The starting design was a nanobody set against a PRC-barrel domain-containing protein from Candidatus Methanomassiliicoccus intestinalis. All structures and binding outcomes described here came from computer prediction, and none was measured.

Target sequence: MQTIEIDKTLNVGFGNKRPVMTSDAKVVGKVYGAEVDTEQWMVSSILTDFDSSILSDADVKHPRVRKTRVSIPVDKIEKVSDVIQLSVDLNTLLSAIEED

Starting nanobody: DVQLVESGGGLVQPGGSLRLSCAASGRTISNNAMGWFRQAPGKEREFVVAIRRKGRTEDAVSLEGRFTISRDNAKNTVYLQINSLRPEDTAVYYCASPERRQYYAFFREQNFDYWGQGTLVTVSS

A model of the two together, with the target as the first chain:
Amino acid sequence: MQTIEIDKTLNVGFGNKRPVMTSDAKVVGKVYGAEVDTEQWMVSSILTDFDSSILSDADVKHPRVRKTRVSIPVDKIEKVSDVIQLSVDLNTLLSAIEED
Amino acid sequence: DVQLVESGGGLVQPGGSLRLSCAASGRTISNNAMGWFRQAPGKEREFVVAIRRKGRTEDAVSLEGRFTISRDNAKNTVYLQINSLRPEDTAVYYCASPERRQYYAFFREQNFDYWGQGTLVTVSS
């Protein structure tokens, strides 16, 4: 039996794309990167590239020539393990995208 | 090239109401999210309310719905209606808009790229 570990660091480098999961257990996509506040040098948000299948299940328009990239503030991250667990559900995230 | 100009600030009595305006140029408010922030003396600038391109609003939970954003697309102008004013609402109020680099699930100050110079609201104590 494997011990479940909570990561204290997140590697966002190329090829290290951790899945992002909503509070209702939906995998929305993978981490693309992070936004850093350059005055405090703190990570403020993660950038997540949403899977097209998730966008197809909702009435969301997205550009054909680029990924649908969503900034999610770090205060919405519940824990980091083999996935990034969010404290918000899928519908909340999609509602914000649909309105932009 | 993008300019946001706030107006309508002034001295008001507690319990009163005030409407602030933000005239935009170089950016069409119907195609871009717009938001209001405020900075009280000695405090960090804080999010008040925003309106997304298609009209859905997002407001700061701590402000209990006393702040309402609206817009007039024909005038390219965004408004902030402030009701039930309290002395702690004394602040410089800023209009802002993000550059659309990606989608923002929740608005935070660092998401906004264009800022007005602000308009002062003083609520007498």
């Amino acid at each position: 039996m494997q011990t479940i570990e909570i990561d204290k660091t997140l590697n966002v480098g190329f090829g290290n794309k951790r899945p992002v999961m909503t509070s209702d257990a939906k995998v929305v996509g993978k981490v693309y990167g992070a936004e850093v506040d350059t005055e405090q040098w703190m990570v403020s948000s993660i950038l997540t590239d949403f899977d097209s299948s998730i966008l197809s299940d909702a009435d969301v328009k997205h550009p054909r020539v680029r990924k649908t990239r969503v900034s999610i503030p770090v205060d919405k991250i519940e824990k980091v393990s083999d996935v990034i667990q969010l404290s918000v559900d899928l519908n909340t995230l999609l509602s914000a995208i649909e309105e932009d | 090239d993008v300019q946001l100009v706030e107006s309508g600030g002034g001295l008001v009595q507690p319990g009163g109401s005030l409407r602030l305006s933000c005239a935009a140029s170089g950016r069409t408010i119907s195609n871009n999210a717009m938001g209001w922030f405020r900075q009280a003396p000695g405090k960090e600038r804080e999010f008040v309310v925003a309106i997304r391109r298609k009209g859905r609003t997002e407001d700061a939970v701590s402000l209990e719905g006393r702040f309402t954003i609206s817009r007039d697309n024909a005038k390219n102008t965004v408004y902030l209606q402030i009701n039930s004013l309290r002395p702690e609402d004394t602040a410089v109020y800023y209009c802002a808009s993000p550059e659309r680099r990606q989608y923002y699930a929740f608005f935070r100050e660092q998401n906004f790229d264009y800022w007005g110079q602000g308009t002062l609201v003083t609520v007498s104590s």

Residues are numbered sequentially along each chain, not by an antibody scheme. The binder's CDR2, rich in arginine and lysine, lay against the target's acidic tail of Glu98, Glu99 and Asp100. Its CDR3 paired backbone to backbone with the target strand at Arg69 and Ser71, then placed Phe106 between that strand and the neighbouring helices.

The first mutant put lysine in place of Arg52, which had formed a salt bridge with the target's Asp100, and phenylalanine in place of Gly55, which had only grazed its Glu99. This variant lost predicted affinity and was dropped. Lys52 turned to the target's Ala96, Ile97 and Glu98, Phe55 found no lasting partner, and nearby hydrogen bonds to Glu99 disappeared. Keeping a positive charge had not preserved the salt bridge.

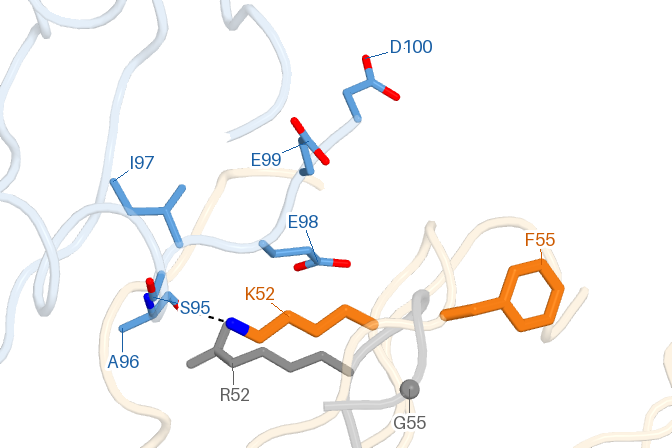
Lysine in place of Arg52 and phenylalanine in place of Gly55 near target residues Ser95 to Asp100, with old side chains gray, new ones orange and the target blue. Only one of the repeated predictions is pictured each time, with dashes for its possible hydrogen bonds; the text goes by what most predictions agree on, which may be fewer bonds.

Next came histidine in place of Arg53, which had hydrogen bonded to the target's Glu99 and Asp100, and phenylalanine in place of Tyr104, which had rested on its Ser71. The model gave looser binding than for the starting design. Both new residues bonded to the target's Glu98, and the binder's Arg52 lost its bridge to Asp100, suggesting that the tail was held less favourably.

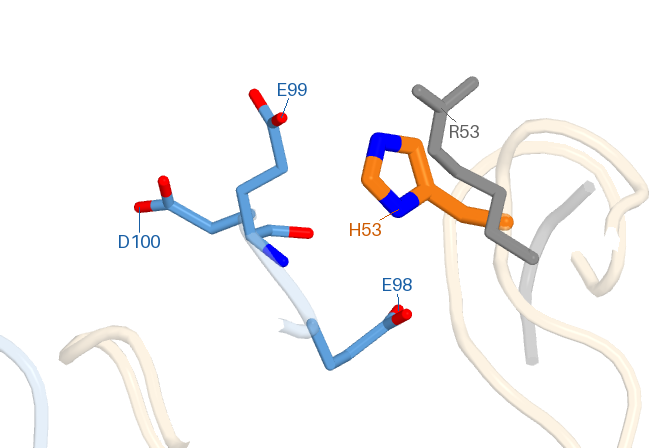
Histidine in place of Arg53, with target Glu98, Glu99 and Asp100.

Histidine in place of Arg53 was then paired with isoleucine in place of Phe106, whose ring had touched the target's Pro73, Lys76, Val88 and Thr92. The predicted consequence for complex formation was a large loss. The binder could not be placed reliably. Since His53 had allowed a defined complex in the previous mutant, suspicion fell on isoleucine, which may fill this patch poorly.

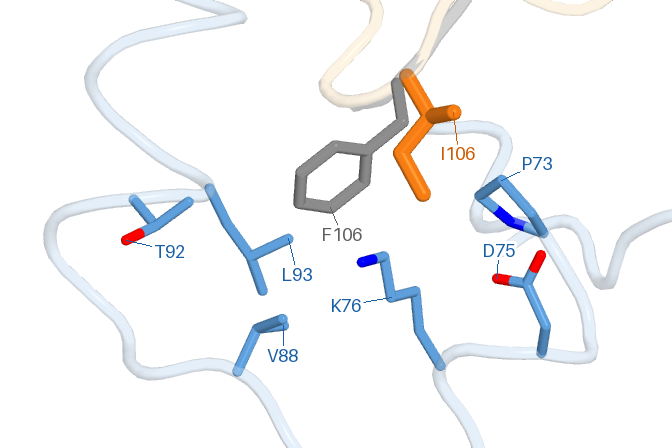
Isoleucine in place of Phe106, overlaid on the earlier pose, with target Pro73, Lys76, Val88 and Thr92.

Another mutant had lysine in place of Arg56, a neighbour of the target's Ser95 and Glu99, and serine in place of Ala105, which had paired with the Ser71 backbone and touched Ile72. Following these substitutions, the binder was predicted to bind far more weakly. No dependable complex emerged to explain why, though a hydroxyl may sit badly against the target's nonpolar Ile72.

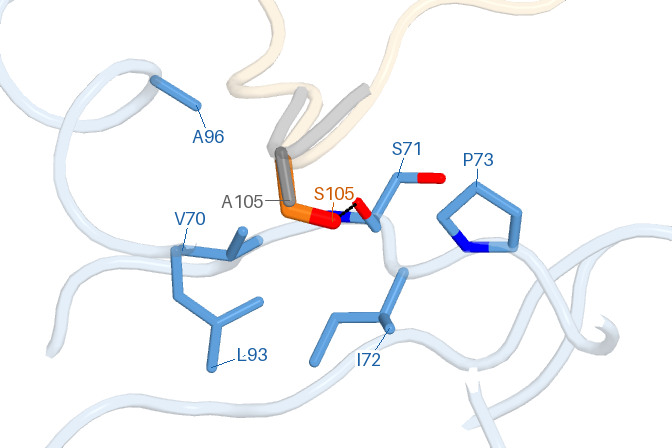
Serine in place of Ala105, with target Ser71, Ile72 and Pro73.

Methionine in place of Lys54, which had hydrogen bonded to the target's Glu98 and Glu99, came with histidine in place of Tyr104, beside its Ser71. This variant lost much of its predicted affinity. Its position was uncertain, so the cost of removing a positive charge near the acidic tail remained conjecture.

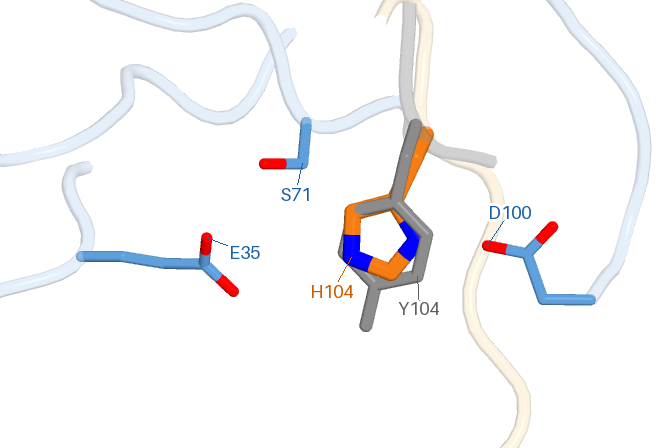
Histidine in place of Tyr104, with target Glu35, Ser71 and Asp100.

Proline in place of Tyr103 and leucine in place of Ala105 changed the residues whose backbones had paired with the target's Ser71. With both introduced, the model gave much looser binding and no credible arrangement. Proline lacks the amide hydrogen used in strand pairing, and leucine may have crowded the target's Ile72. Either could have been enough.

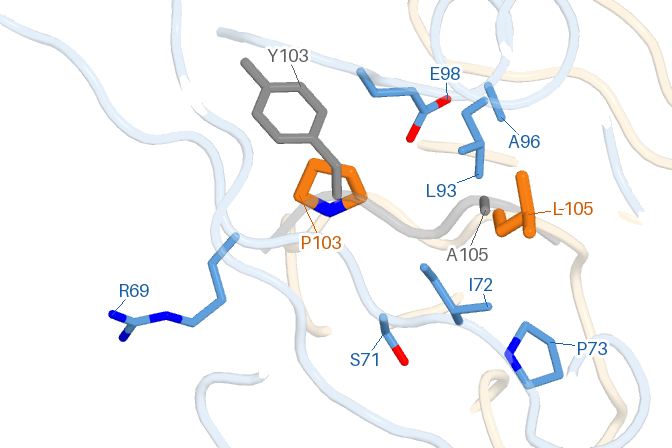
Proline in place of Tyr103 and leucine in place of Ala105, with target Arg69, Ser71 and Ile72.

Histidine in place of Arg53, at the target's tail, returned alongside glutamate in place of Tyr104, at its Ser71. The computed result was a large loss, without a settled pose. The earlier His53 mutant with Phe104 had fared less badly, which implicated glutamate, plausibly through repulsion from the target's Glu35 and Asp100.

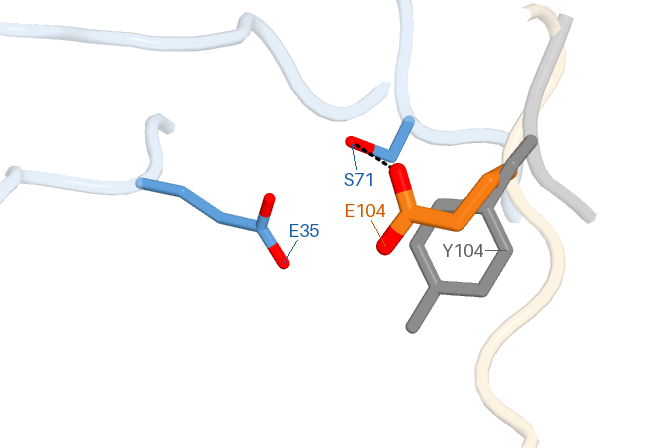
Glutamate in place of Tyr104, with target Glu35 and Ser71.

The next pair was glutamate in place of Arg53, which had held the target's Glu99 and Asp100, and tyrosine in place of Phe106, from the patch around its Pro73. Afterwards, the binder was expected to bind far more weakly. The model found no convincing placement. An acid facing an acidic tail was a likely cause, though the added hydroxyl could also have contributed.

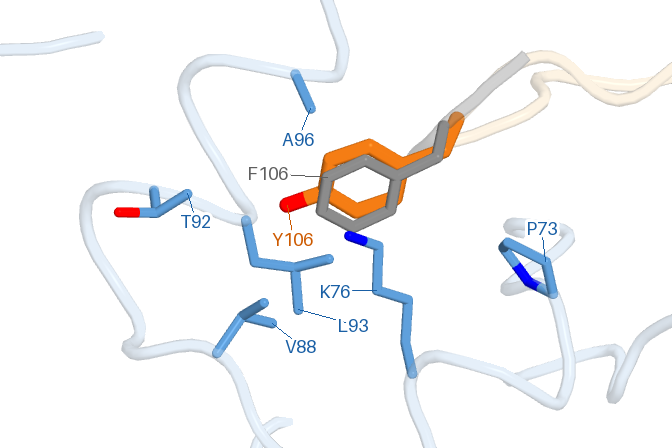
Tyrosine in place of Phe106, with target Pro73, Lys76, Val88 and Thr92.

Asparagine in place of Tyr104, beside the target's Ser71, was combined with isoleucine in place of Phe107, which had scarcely reached its Asp100. This variant gained predicted affinity and became the best design so far, with both substitutions carried forward. Asn104 paired with the target's Glu98 backbone and hydrogen bonded to Asp100, while Ile107 stayed marginal. The binder's Ala33 now met Asp100, and its Arg53 and Arg56 formed salt bridges with Glu99 and Glu98 respectively. A compact, neutral hydrogen-bond donor probably suited the tail, although neither substitution was tested alone.

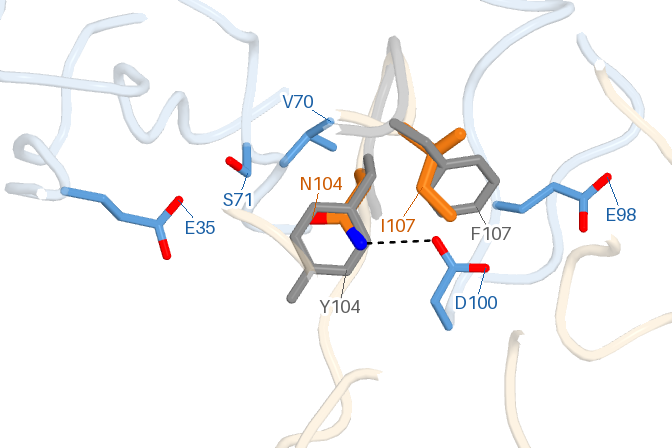
Asparagine in place of Tyr104 and isoleucine in place of Phe107, with target Ser71, Glu98 and Asp100.

On this new background, histidine in place of Arg53, now bridged to the target's Glu99, accompanied serine in place of Gln110, which had bonded to its Ser44 backbone. The prediction was for looser binding than the best design so far. His53 made only a backbone hydrogen bond to the target's Asp100, and Ser110 hardly reached Ser44. Mostly neutral histidine apparently could not stand in for arginine, and serine seemed too short.

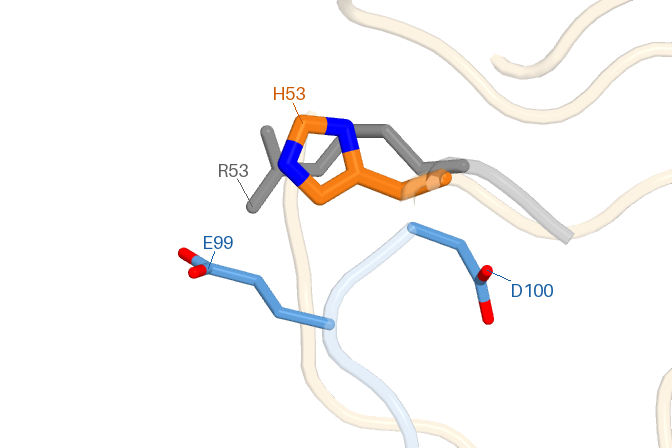
Histidine in place of Arg53, with target Glu99 and Asp100.

Leucine in place of Arg52, the salt-bridge partner of the target's Asp100, came with lysine in place of Tyr103, which had lain across its Val60, Thr68, Val70 and Glu99. The predicted effect on complex formation was a loss. Lys103 kept the strand pairing and bridged to Asp100 itself, but Leu52 merely leaned on the target's glutamates, and the binder's Arg53 lost its bridge. The new charge pair seemingly did not repay those given up.

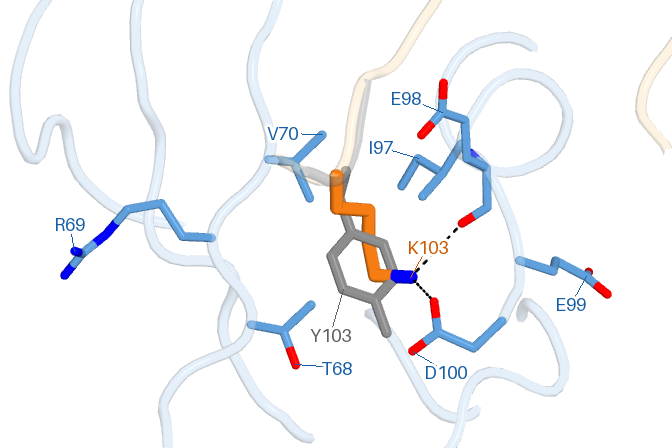
Lysine in place of Tyr103, with target Thr68, Val70, Ile97 and Asp100.

Tyrosine in place of Arg52 and arginine in place of Asn104 replaced residues that had both bonded to the target's Asp100. Following this change, the binder bound more weakly in the model. Arg104 formed salt bridges with the target's Glu35 and Asp100, but Tyr52 only touched Glu98, and the binder's Gln102 lost its bond to Glu35. Again, a positive charge in CDR3 did not appear to compensate for Arg52.

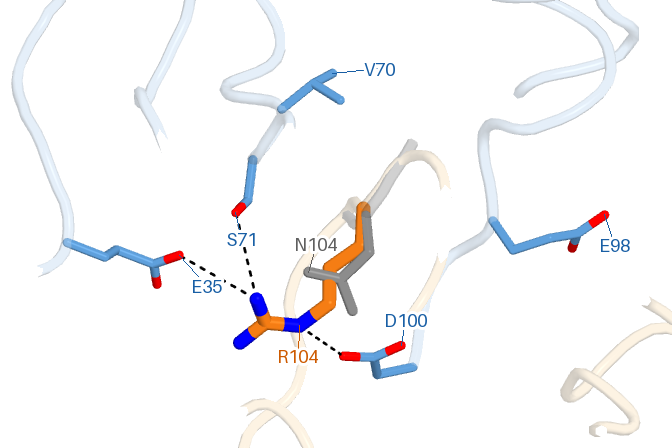
Arginine in place of Asn104, with target Glu35, Ser71, Glu98 and Asp100.

Histidine in place of Arg53 was also tried with asparagine in place of Arg101. Both arginines had contacted the target's Glu99 and Asp100. This variant lost a great deal of predicted affinity and had no trustworthy pose. Removing so much positive charge from around the tail was the probable reason.

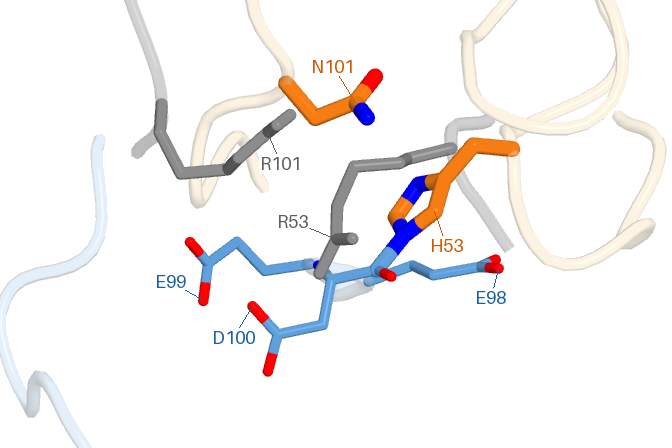
Histidine in place of Arg53 and asparagine in place of Arg101, with target Glu98, Glu99 and Asp100.

Phenylalanine in place of Asn104, which had held the target's Glu98 and Asp100, was paired with leucine in place of Ala105, against its Ser71 and Ile72. The model returned much looser binding and could not position the binder with confidence. Phe104 had permitted a defined complex before, so crowding by Leu105 was the stronger suspect.

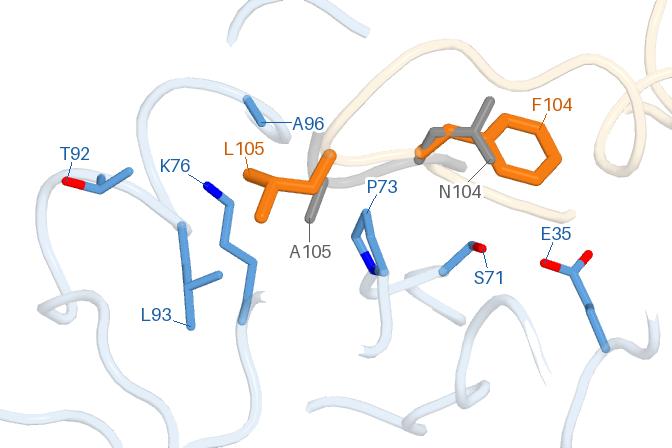
Phenylalanine in place of Asn104 and leucine in place of Ala105, with target Ser71, Pro73, Leu93 and Ala96.

Histidine in place of Ala33 and tyrosine in place of Asn104 enlarged residues that had both touched the target's Asp100. The computed consequence was a large loss, with no reliable complex. Tyr104 had been tolerated in the starting design, so His33, alone or together with it, may have left too little room for the tail.

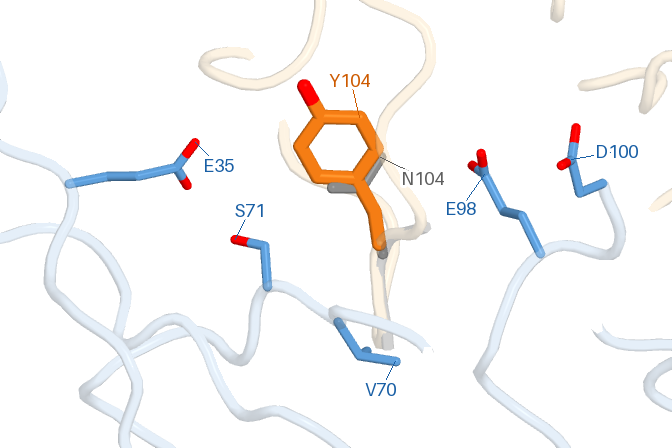
Tyrosine in place of Asn104, with target Glu35, Ser71, Glu98 and Asp100.

Leucine in place of Arg56 and aspartate in place of Arg100 altered the binder's salt-bridge partners for the target's Glu98 and Glu35 respectively. After these substitutions, it was predicted to bind far more weakly. No firm placement resulted, but neither new side chain could pair with an acid, and aspartate would be expected to repel one.

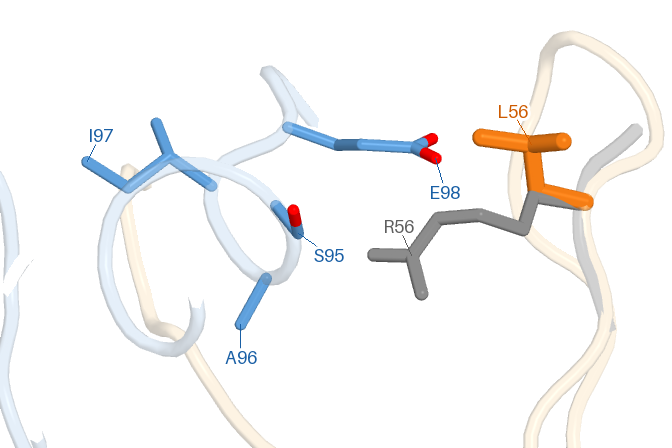
Leucine in place of Arg56, overlaid on the earlier pose, with target Ser95, Ala96, Ile97 and Glu98.

Serine in place of Ala33, which had touched the target's Asp100, came with histidine in place of Gln110, which had bonded to its Ser44. This variant gained predicted affinity and became the best design so far, keeping both substitutions. Ser33 added a hydrogen bond to Asp100 with little extra bulk, while His110 stayed against Ser44 and bonded to the target's Ser45. The binder's Tyr103 also gained contact with Ile97 and Glu98. Either new polar contact could have helped.

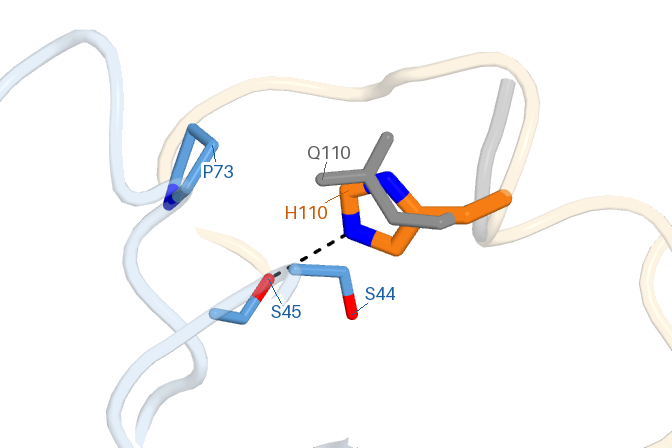
Histidine in place of Gln110, with target Ser44, Ser45 and Pro73.

Lysine in place of Tyr103, which had spanned the target's Thr68, Val70 and Ile97 to Glu99, was combined with leucine in place of Phe106, which had reached from its Pro73 to Leu93 and Ala96. The model gave much looser binding than for the best design so far, and no secure pose. Lys103 had allowed a defined complex earlier, hinting that losing the ring at 106, or both rings together, was decisive.

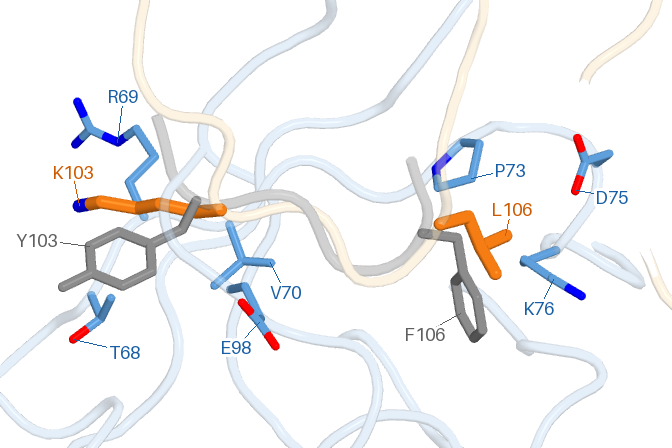
Lysine in place of Tyr103 and leucine in place of Phe106, overlaid on the earlier pose, with target Thr68, Val70, Pro73 and Lys76.

The best design overall carried Ser33, Asn104, Ile107 and His110. It was predicted to bind far better than the starting design, although its modelled interface was only moderately confident.

Final nanobody: DVQLVESGGGLVQPGGSLRLSCAASGRTISNNSMGWFRQAPGKEREFVVAIRRKGRTEDAVSLEGRFTISRDNAKNTVYLQINSLRPEDTAVYYCASPERRQYNAFIREHNFDYWGQGTLVTVSS

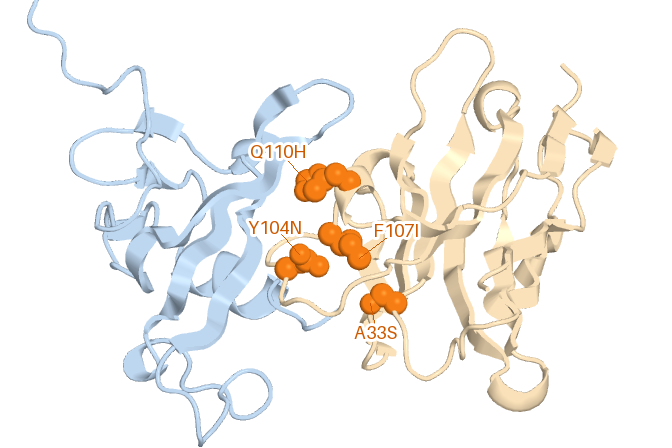
The final complex, with the target pale blue, the binder pale orange and side chains that differ from the start as orange spheres.

Because substitutions always came in pairs, preferences at single positions remained inferences. Around the target's acidic tail, the predictions favoured arginine at binder positions 52, 53, 56 and 101, with small neutral donors, Ser33 and Asn104, bonding to Asp100. Along the target's Ser71 strand, they favoured intact backbone pairing through a broad Tyr103 and a small Ala105. They also favoured Phe106 in the patch from the target's Pro73 to Ala96, and a polar residue at binder position 110 long enough to reach Ser44 and Ser45. They argued against trading away the arginines, adding acids near the tail or the target's Glu35, putting proline in the paired strand, placing bulky residues at binder position 33 or 105, and replacing the ring of Phe106 with an aliphatic side chain.